# Tuning a minibinder against a phytoplasma adenylate kinase

The target, adenylate kinase from Onion yellows phytoplasma: MILILLGPPGIGKGTQASVLSDILKINHIATGDIFRKNFKENTELGILIKKIIAQGLLVPDDITNQMIADYLSKDIATKDFLLDGFPRNVLQARFLDDFFKNSHLFLTKVIYFNAGTQDLMKRIVGRRICPECGKVYHIENIPPKTPGICDKDQKTLIQREDDKPETFLKRLKVFNQETLPLVQYYREQNQLFEVDGMQNIDQVTKMILEVLETDRK

The starting binder, 63 residues long: QSLSERAERNRMRKYLDFKKEIEEYKAEAERLYYDTGTMSDEEFEGEMEIVKLMFEILYLYFR

A model of the two together, with the target as the first chain:
Amino acid sequence: MILILLGPPGIGKGTQASVLSDILKINHIATGDIFRKNFKENTELGILIKKIIAQGLLVPDDITNQMIADYLSKDIATKDFLLDGFPRNVLQARFLDDFFKNSHLFLTKVIYFNAGTQDLMKRIVGRRICPECGKVYHIENIPPKTPGICDKDQKTLIQREDDKPETFLKRLKVFNQETLPLVQYYREQNQLFEVDGMQNIDQVTKMILEVLETDRK
Amino acid sequence: QSLSERAERNRMRKYLDFKKEIEEYKAEAERLYYDTGTMSDEEFEGEMEIVKLMFEILYLYFR
């Protein structure tokens, strides 16, 4: 079973990825973790990426593609995984399709979490986190007992820099520019399952699991 | 705690941990440039572009 998750910033895609991977007993492949590992371990790819960036260049898609392919090739005997954060555009998706074909791997489903901009904005700008334990609060929906204070640790809650409205809108614009063509790419291949990302997380999980059970039959 | 609450907290913990790693990377580059003088202006500028990339990865993938 091979899954791809797509969704706008703030939709909770990463949480769903973790929950689904745990229930399905499949490997959660998070692109951010792969970048972090390459930088921390000073791998050949990590050093190359740093060198490119230090020269004022952007990270090319072919470098990101190579990083993912190298990671997947180490676990090629494992055919059960979920991709989170890759592909991000159609060029990366075409590369991934060729990789799957050459590796005798078969994409099961692409799950697209859809939501309205105003709903995403409310969710993101109200988010607060405890810097000690990582517990997530929302100023309206899941407030702490004492405003601005973690219930457990008594630490001052923080707002992530990327949860500010102007930063969120910039990232949503980039997502819409790159991901709408990608959603259409997978829809045309009859591989896309679209879900309302604003529904309760357990209901969304249940709907996804039901679709995957039908596809296995 | 529910499975989804634990997953969300673990993701935020990863965000906080990686943010600290980036800040430590930046602080080492600043030490080499300002305190020891063993890093050139061009090298320091390159390191600050790497720090910018690391924060972009943090915000893009560790939501």
């Amino acid at each position: 079973m091979i899954l791809i998750l797509l969704g706008p910033p703030g939709i909770g895609k990463g949480t769903q990825a973790s929950v689904l991977s745990d229930i399905l007993k499949i490997n959660h492949i998070a692109t951010g973790d792969i970048f972090r590992k390459n930088f921390k371990e000073n791998t050949e790819l990590g050093i190359l990426i740093k060198k490119i960036i230090a020269q004022g260049l952007l990270v090319p898609d072919d470098i990101t593609n190579q990083m993912i392919a190298d990671y997947l090739s180490k676990d090629i005997a494992t055919k059960d995984f979920l991709l989170d954060g890759f592909p991000r555009n159609v060029l990366q998706a075409r590369f991934l399709d060729d990789f799957f074909k050459n590796s005798h791997l078969f994409l099961t489903k692409v799950i697209y979490f859809n939501a309205g901009t105003q709903d995403l904005m409310k969710r993101i700008v109200g988010r607060r986190i405890c810097p000690e334990c990582g517990k997530v609060y929302h100023i309206e929906n899941i407030p702490p007992k004492t405003p601005g204070i973690c219930d457990k640790d008594q630490k001052t809650l923080i707002q992530r820099e990327d949860d500010k409205p102007e930063t969120f809108l910039k990232r949503l614009k980039v997502f819409n520019q790159e991901t709408l063509p990608l959603v259409q790419y997978y829809r045309e291949q009859n591989q896309l399952f679209e879900v309302d990302g604003m529904q309760n997380i357990d209901q969304v999980t249940k709907m996804i699991l039901e679709v995957l059970e039908t596809d296995r039959k | 705690q529910s499975l989804s609450e634990r997953a969300e907290r673990n993701r935020m913990r990863k965000y906080l941990d990686f943010k600290k790693e980036i800040e430590e990377y930046k602080a080492e580059a600043e030490r080499l440039y300002y305190d020891t003088g063993t890093m050139s202006d061009e090298e320091f500028e390159g390191e600050m572009e790497i720090v910018k990339l690391m924060f972009e990865i943090l915000y893009l993938y560790f939501r």

The binder's first helix lay along target residues I129 to V136 and reached D33, R36 and K40. Its second helix met a hydrophobic target patch around F35, F39 and I53, and its tail sat near target R127 and R160. All structures here are computed, and every effect on binding is an estimate that no experiment has checked.

## Trial 1: E49Y/Y59D

In the second helix, binder E49 touched target I53, while Y59 rested against target E161, D162 and R171. The pair came out far behind the start in the prediction and was dropped.

Y49 reached additional hydrophobic residues. D59 formed a salt bridge with target R171 but sat near the acidic D162. Repulsion and lost aromatic packing may have hurt, though neither substitution was tested alone.

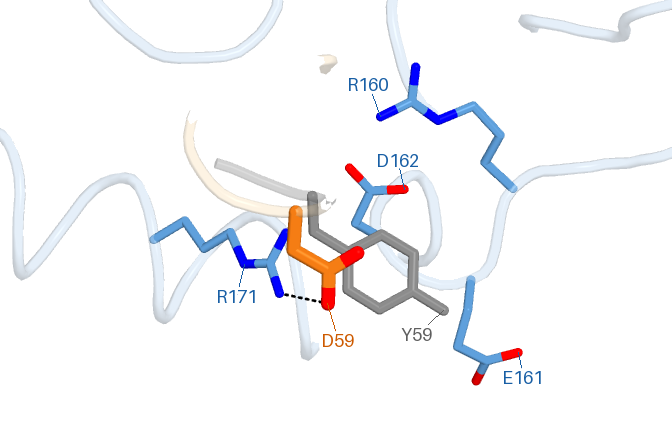
Y59D, with the old side chain in gray, the new one in orange, and target R160, E161, D162 and R171 in blue. These views use one predicted model apiece and draw its polar contacts as dashes; some don't hold up in repeat predictions, and the text doesn't count them.

## Trial 2: R11E/E49R

Binder R11, in the first helix, lay against target G14 and T15, and E49 touched target I53. With both charges reversed, the modelled interaction got stronger, and this design became the running best.

E11 retained target G14. R49 kept target I53, added G56 and hydrogen-bonded to the backbone of A54. That bond may have helped, as may removing a positive charge from an arginine-rich site.

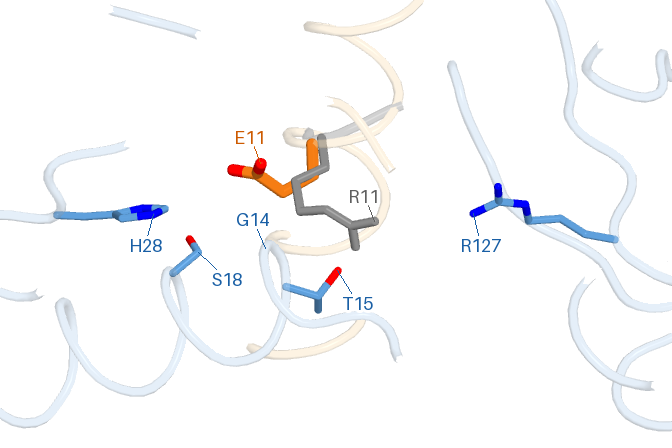
R11E beside target G14, T15 and S18.

## Trial 3: R49Y/M54W

Binder R49 contacted target I53, A54 and G56, and M54 leaned on target F39. The variant fell far behind the running best in the prediction.

Y49 kept only target I53, losing the hydrogen bond. W54 spread across target F35, F39 and I49, but binder I57 lost target F39. The bulky rings may have disturbed an already fitted surface.

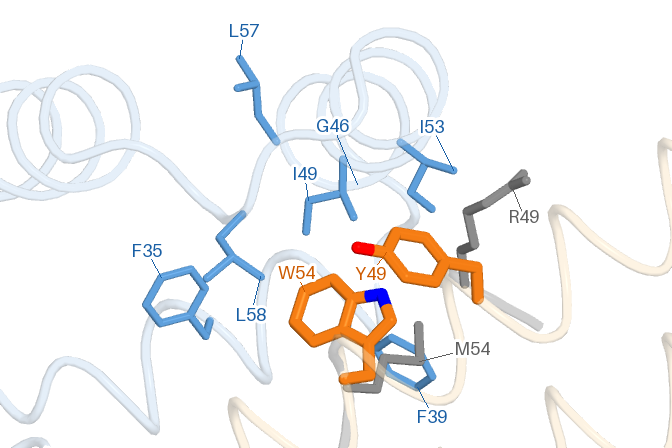
R49Y/M54W with target F35, F39, I49 and I53.

## Trial 4: Y59H/F62T

Binder Y59 touched target D162, and F62, in the tail, covered target G32 and R36. Their backbones hydrogen-bonded to target R171 and R160, respectively. The substitutions weakened the modelled interaction and were not kept.

H59 preserved the tyrosine's contacts, whereas T62 moved to target G10, K13 and G14. Its new hydrogen bonds perhaps failed to repay the loss of the phenyl ring's packing.

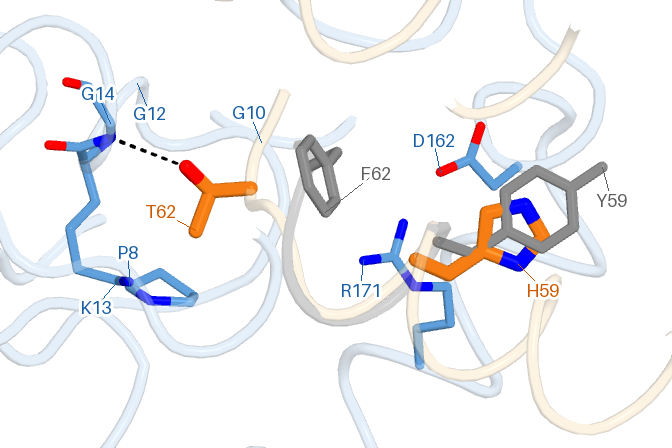
Y59H/F62T, with the old binder laid onto the new pose, near target G10, K13, G14, D162 and R171.

## Trial 5: F18Y/Y61M

Binder F18 rested on target R36, and Y61 nestled among target T31, G32, F35, G85 and R88. The prediction put this pair far behind.

Y18 added hydrogen bonds to target D33 and R36, but M61 touched only target G32 and D33. A flexible methionine probably could not fill the space that the flat ring had occupied, although a cost from F18Y cannot be excluded.

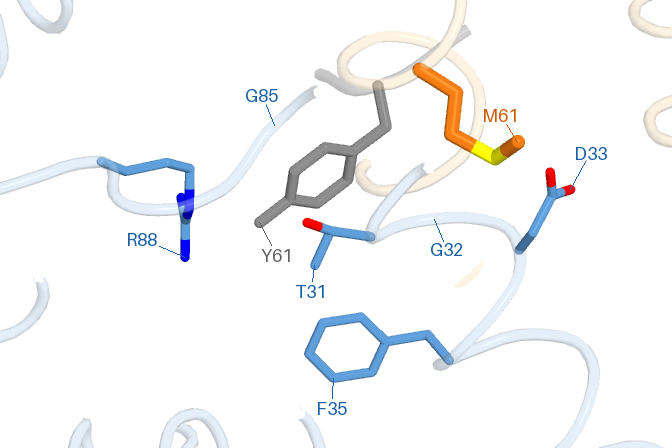
Y61M among target T31, G32, D33, F35, G85 and R88.

## Trial 6: L58D

Binder L58, in the second helix, had no consistent contact with the target. Aspartate there made the modelled interaction much weaker.

D58 paired with target R36 but approached the acidic D162, and binder E21 lost its own bridge to target R36. The new charge may have competed for a partner while adding repulsion. Aspartate also supports helices poorly, so the binder's fold may have suffered.

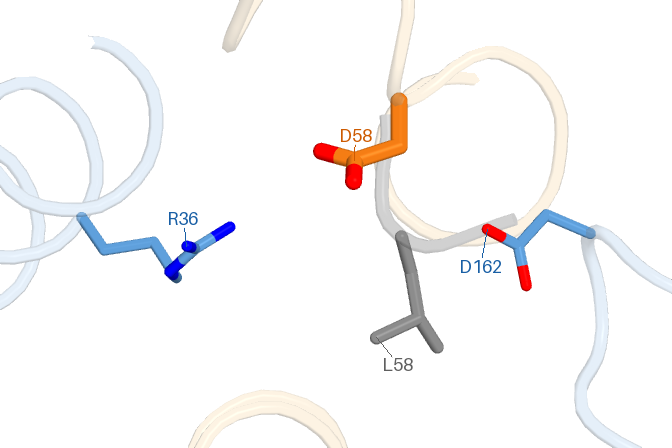
L58D, with the old binder laid onto the new pose, near target R36 and D162.

## Trial 7: M12Y/G46L

Binder M12 lay among target R127, I129, G134, V136 and R160, while G46 only grazed target A54. This variant came out far behind in the prediction.

Y12 retained just target I129 and R160. L46 met target A54, but binder R49 lost its hydrogen bond there. A rigid ring may fit less well than methionine, and the leucine may have displaced the arginine.

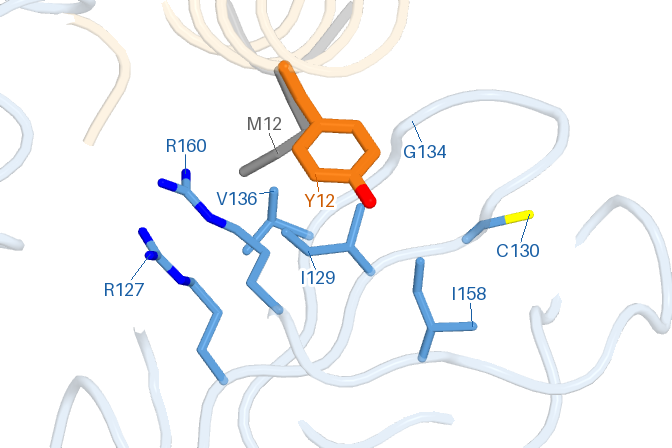
M12Y with target R127, I129, G134, V136 and R160.

## Trial 8: Y15R/L53F

Binder Y15 touched target R160, and L53 touched target I53. The modelled interaction was about unchanged, so the running best stood.

F53 reached target F35, F39, I49, I53 and V59. R15 bridged to target D162 but lay close to the positive R160. Broader packing and charge repulsion may have offset each other.

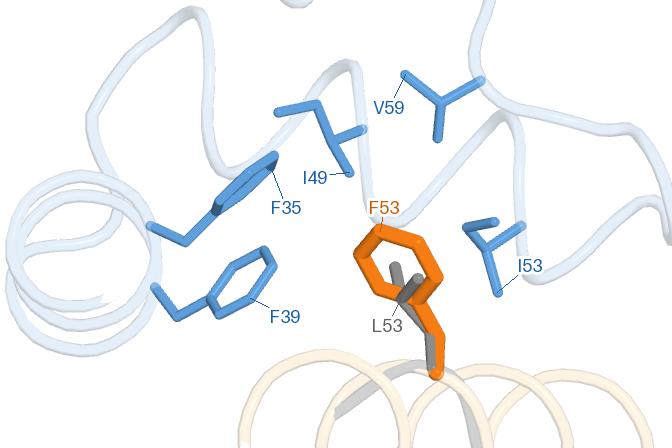
L53F with target F35, F39, I49, I53 and V59.

## Trial 9: E8Q/R63D

Binder E8 lay against target V136. The terminal R63 touched target P9 and sat near the similarly charged target K13. The pair edged slightly ahead in the prediction and became the running best.

Q8 kept the same contact. D63 formed salt bridges with target R127 and R171 and a hydrogen bond to the backbone of G10. Better charge matching is a plausible reason, though the effects of the two substitutions were not separated.

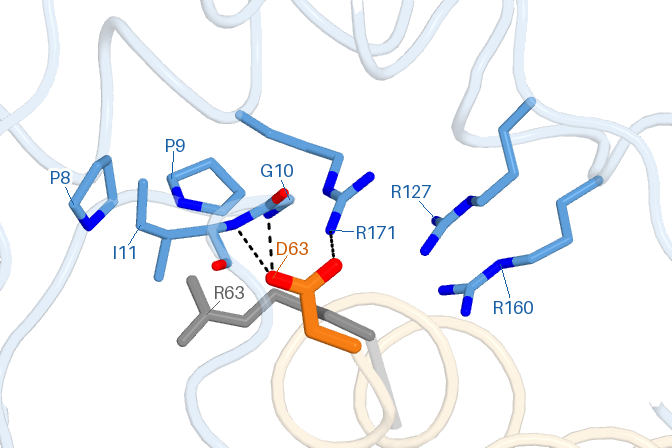
R63D near target P9, G10, R127 and R171.

## Trial 10: R9Q/E11M

Binder R9 ran along target C133, G134 and K135, and E11 touched target G14. The prediction was about level with the running best, and neither substitution was kept.

Q9 hydrogen-bonded to the backbone of target C133, and M11 still touched target G14. This suggests that a negative charge at binder position 11 was not essential.

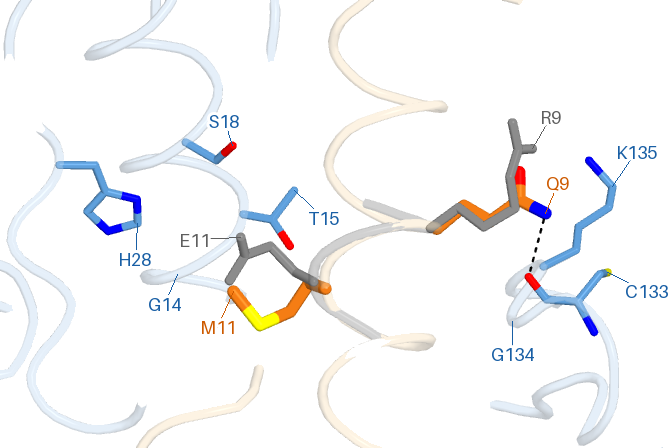
R9Q/E11M with target G14, T15, C133, G134 and K135.

## Trial 11: R9Q

Binder R9, beside target C133 to K135, was next replaced alone. The modelled interaction hardly changed, and arginine stayed.

Q9 again bonded to the backbone of target C133 and touched G134 and K135. Either long polar side chain seemed to suit this stretch.

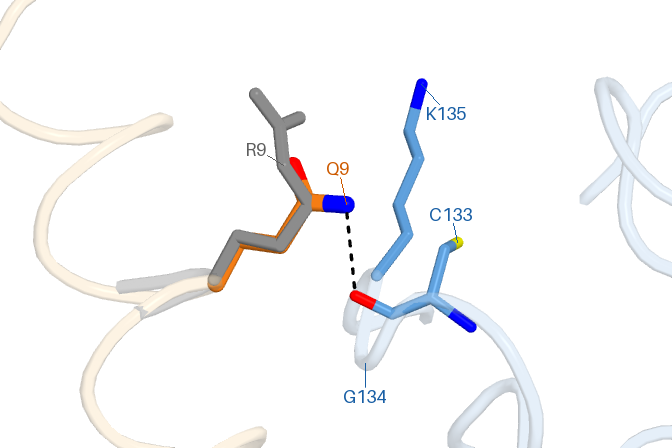
R9Q beside target C133, G134 and K135.

## Trial 12: L60W

Binder L60, late in the second helix, leaned on target R88. Tryptophan came out roughly even in the prediction and was not adopted.

W60 added target V174 and F175, but neighbouring binder Y61 lost target R88. The larger ring may simply have traded one patch of packing for another.

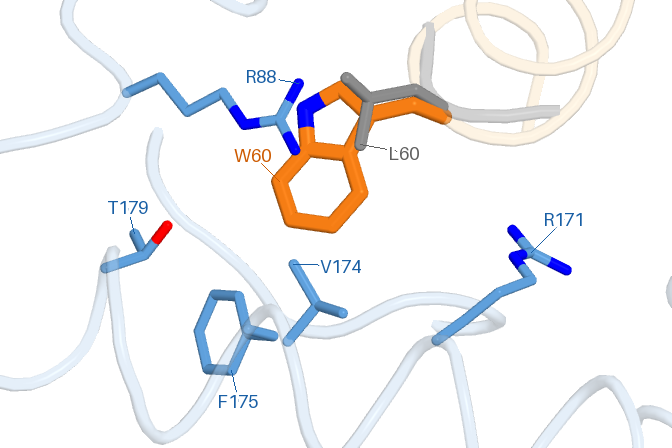
L60W with target R88, V174 and F175.

## Trial 13: K26E/L60M

Binder K26, in the first helix, had no lasting target contact, and L60 touched target R88. Again the modelled interaction stayed much the same, leaving the running best in place.

E26 found no partner, and M60 kept target R88. Binder position 60 appeared to tolerate several hydrophobic shapes.

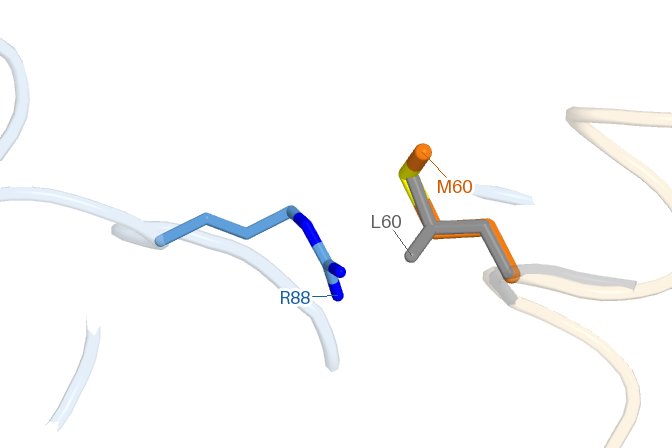
L60M beside target R88.

## Trial 14: D17E/E21D

Binder D17 only brushed target R36, while E21 formed salt bridges with target R36 and K40. The swap made little difference to the prediction and was set aside.

E17 now bridged to target R36, and D21 kept both partners. An extra bridge to an already paired arginine probably added little.

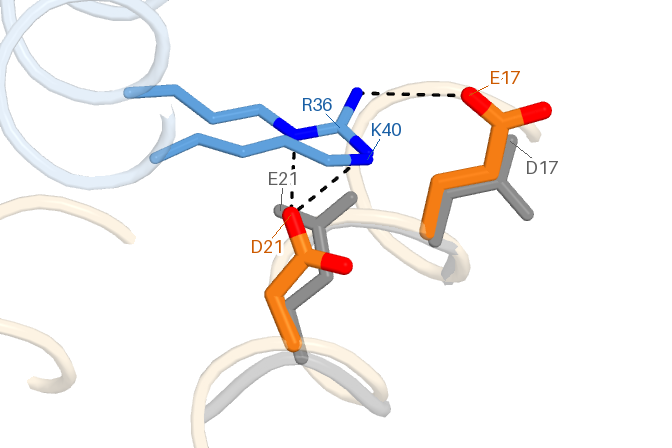
D17E/E21D with target R36 and K40.

## Trial 15: L53F

In the running best, binder L53 touched target I53 and V59. Phenylalanine made the modelled interaction slightly stronger and was carried forward.

F53 kept both contacts and added target F39 and I49, although binder I57 lost target F39. Fuller coverage of the hydrophobic patch likely explains the small gain. Y15R may have masked it in trial 8, but that design also lacked E8Q/R63D.

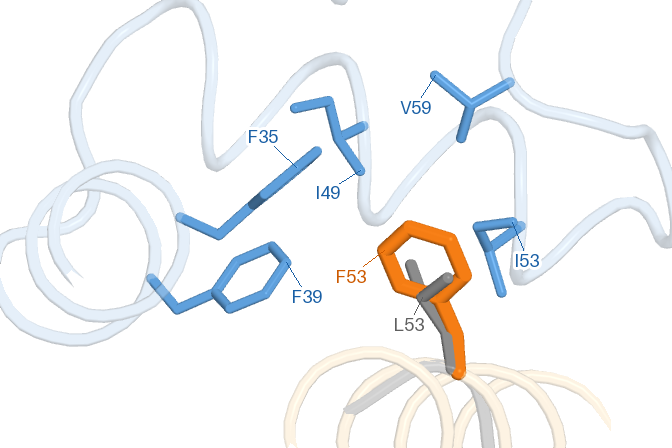
L53F among target F35, F39, I49, I53 and V59.

## The final design and what the target favors

The overall best carried E8Q/R11E/E49R/L53F/R63D. It came out far ahead of the start in the prediction, with a confidently modelled interface.

Final sequence: QSLSERAQRNEMRKYLDFKKEIEEYKAEAERLYYDTGTMSDEEFEGEMRIVKFMFEILYLYFD

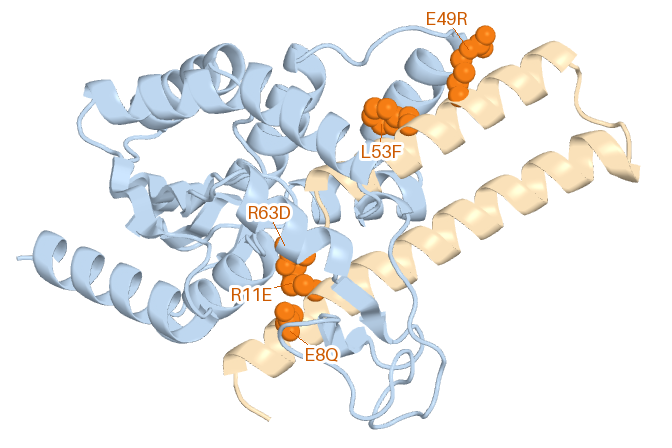
The final complex, with the target pale blue, the binder pale orange, and side chains that differ from the start as orange spheres.

The predictions favor aromatic packing at the heart of the interface: binder F53 on the target patch of F39, I49, I53 and V59, binder Y61 among target T31, F35 and R88, and binder F62 against target G32 and R36. They also favor keeping the flexible binder M12 beside target I129 and V136. Of these, only position 53 was tested alone.

Among polar residues, they favor binder R49 reaching the backbone of target A54, an acid at binder position 21 facing target R36 and K40, and binder D63 near target R127. The final model showed only a backbone hydrogen bond for D63, so its salt bridges are uncertain. Binder positions 9, 11 and 60 allowed some variety.

The predictions argue against aspartate at binder position 58. Less directly, since these came in pairs, they disfavor aspartate at 59, tyrosine at 12 or 49, added bulk at 46 or 54, and losing the rings at 61 or 62. Added contacts alone were a poor guide to predicted binding, so each is best weighed against the contacts it displaces and the charges around it.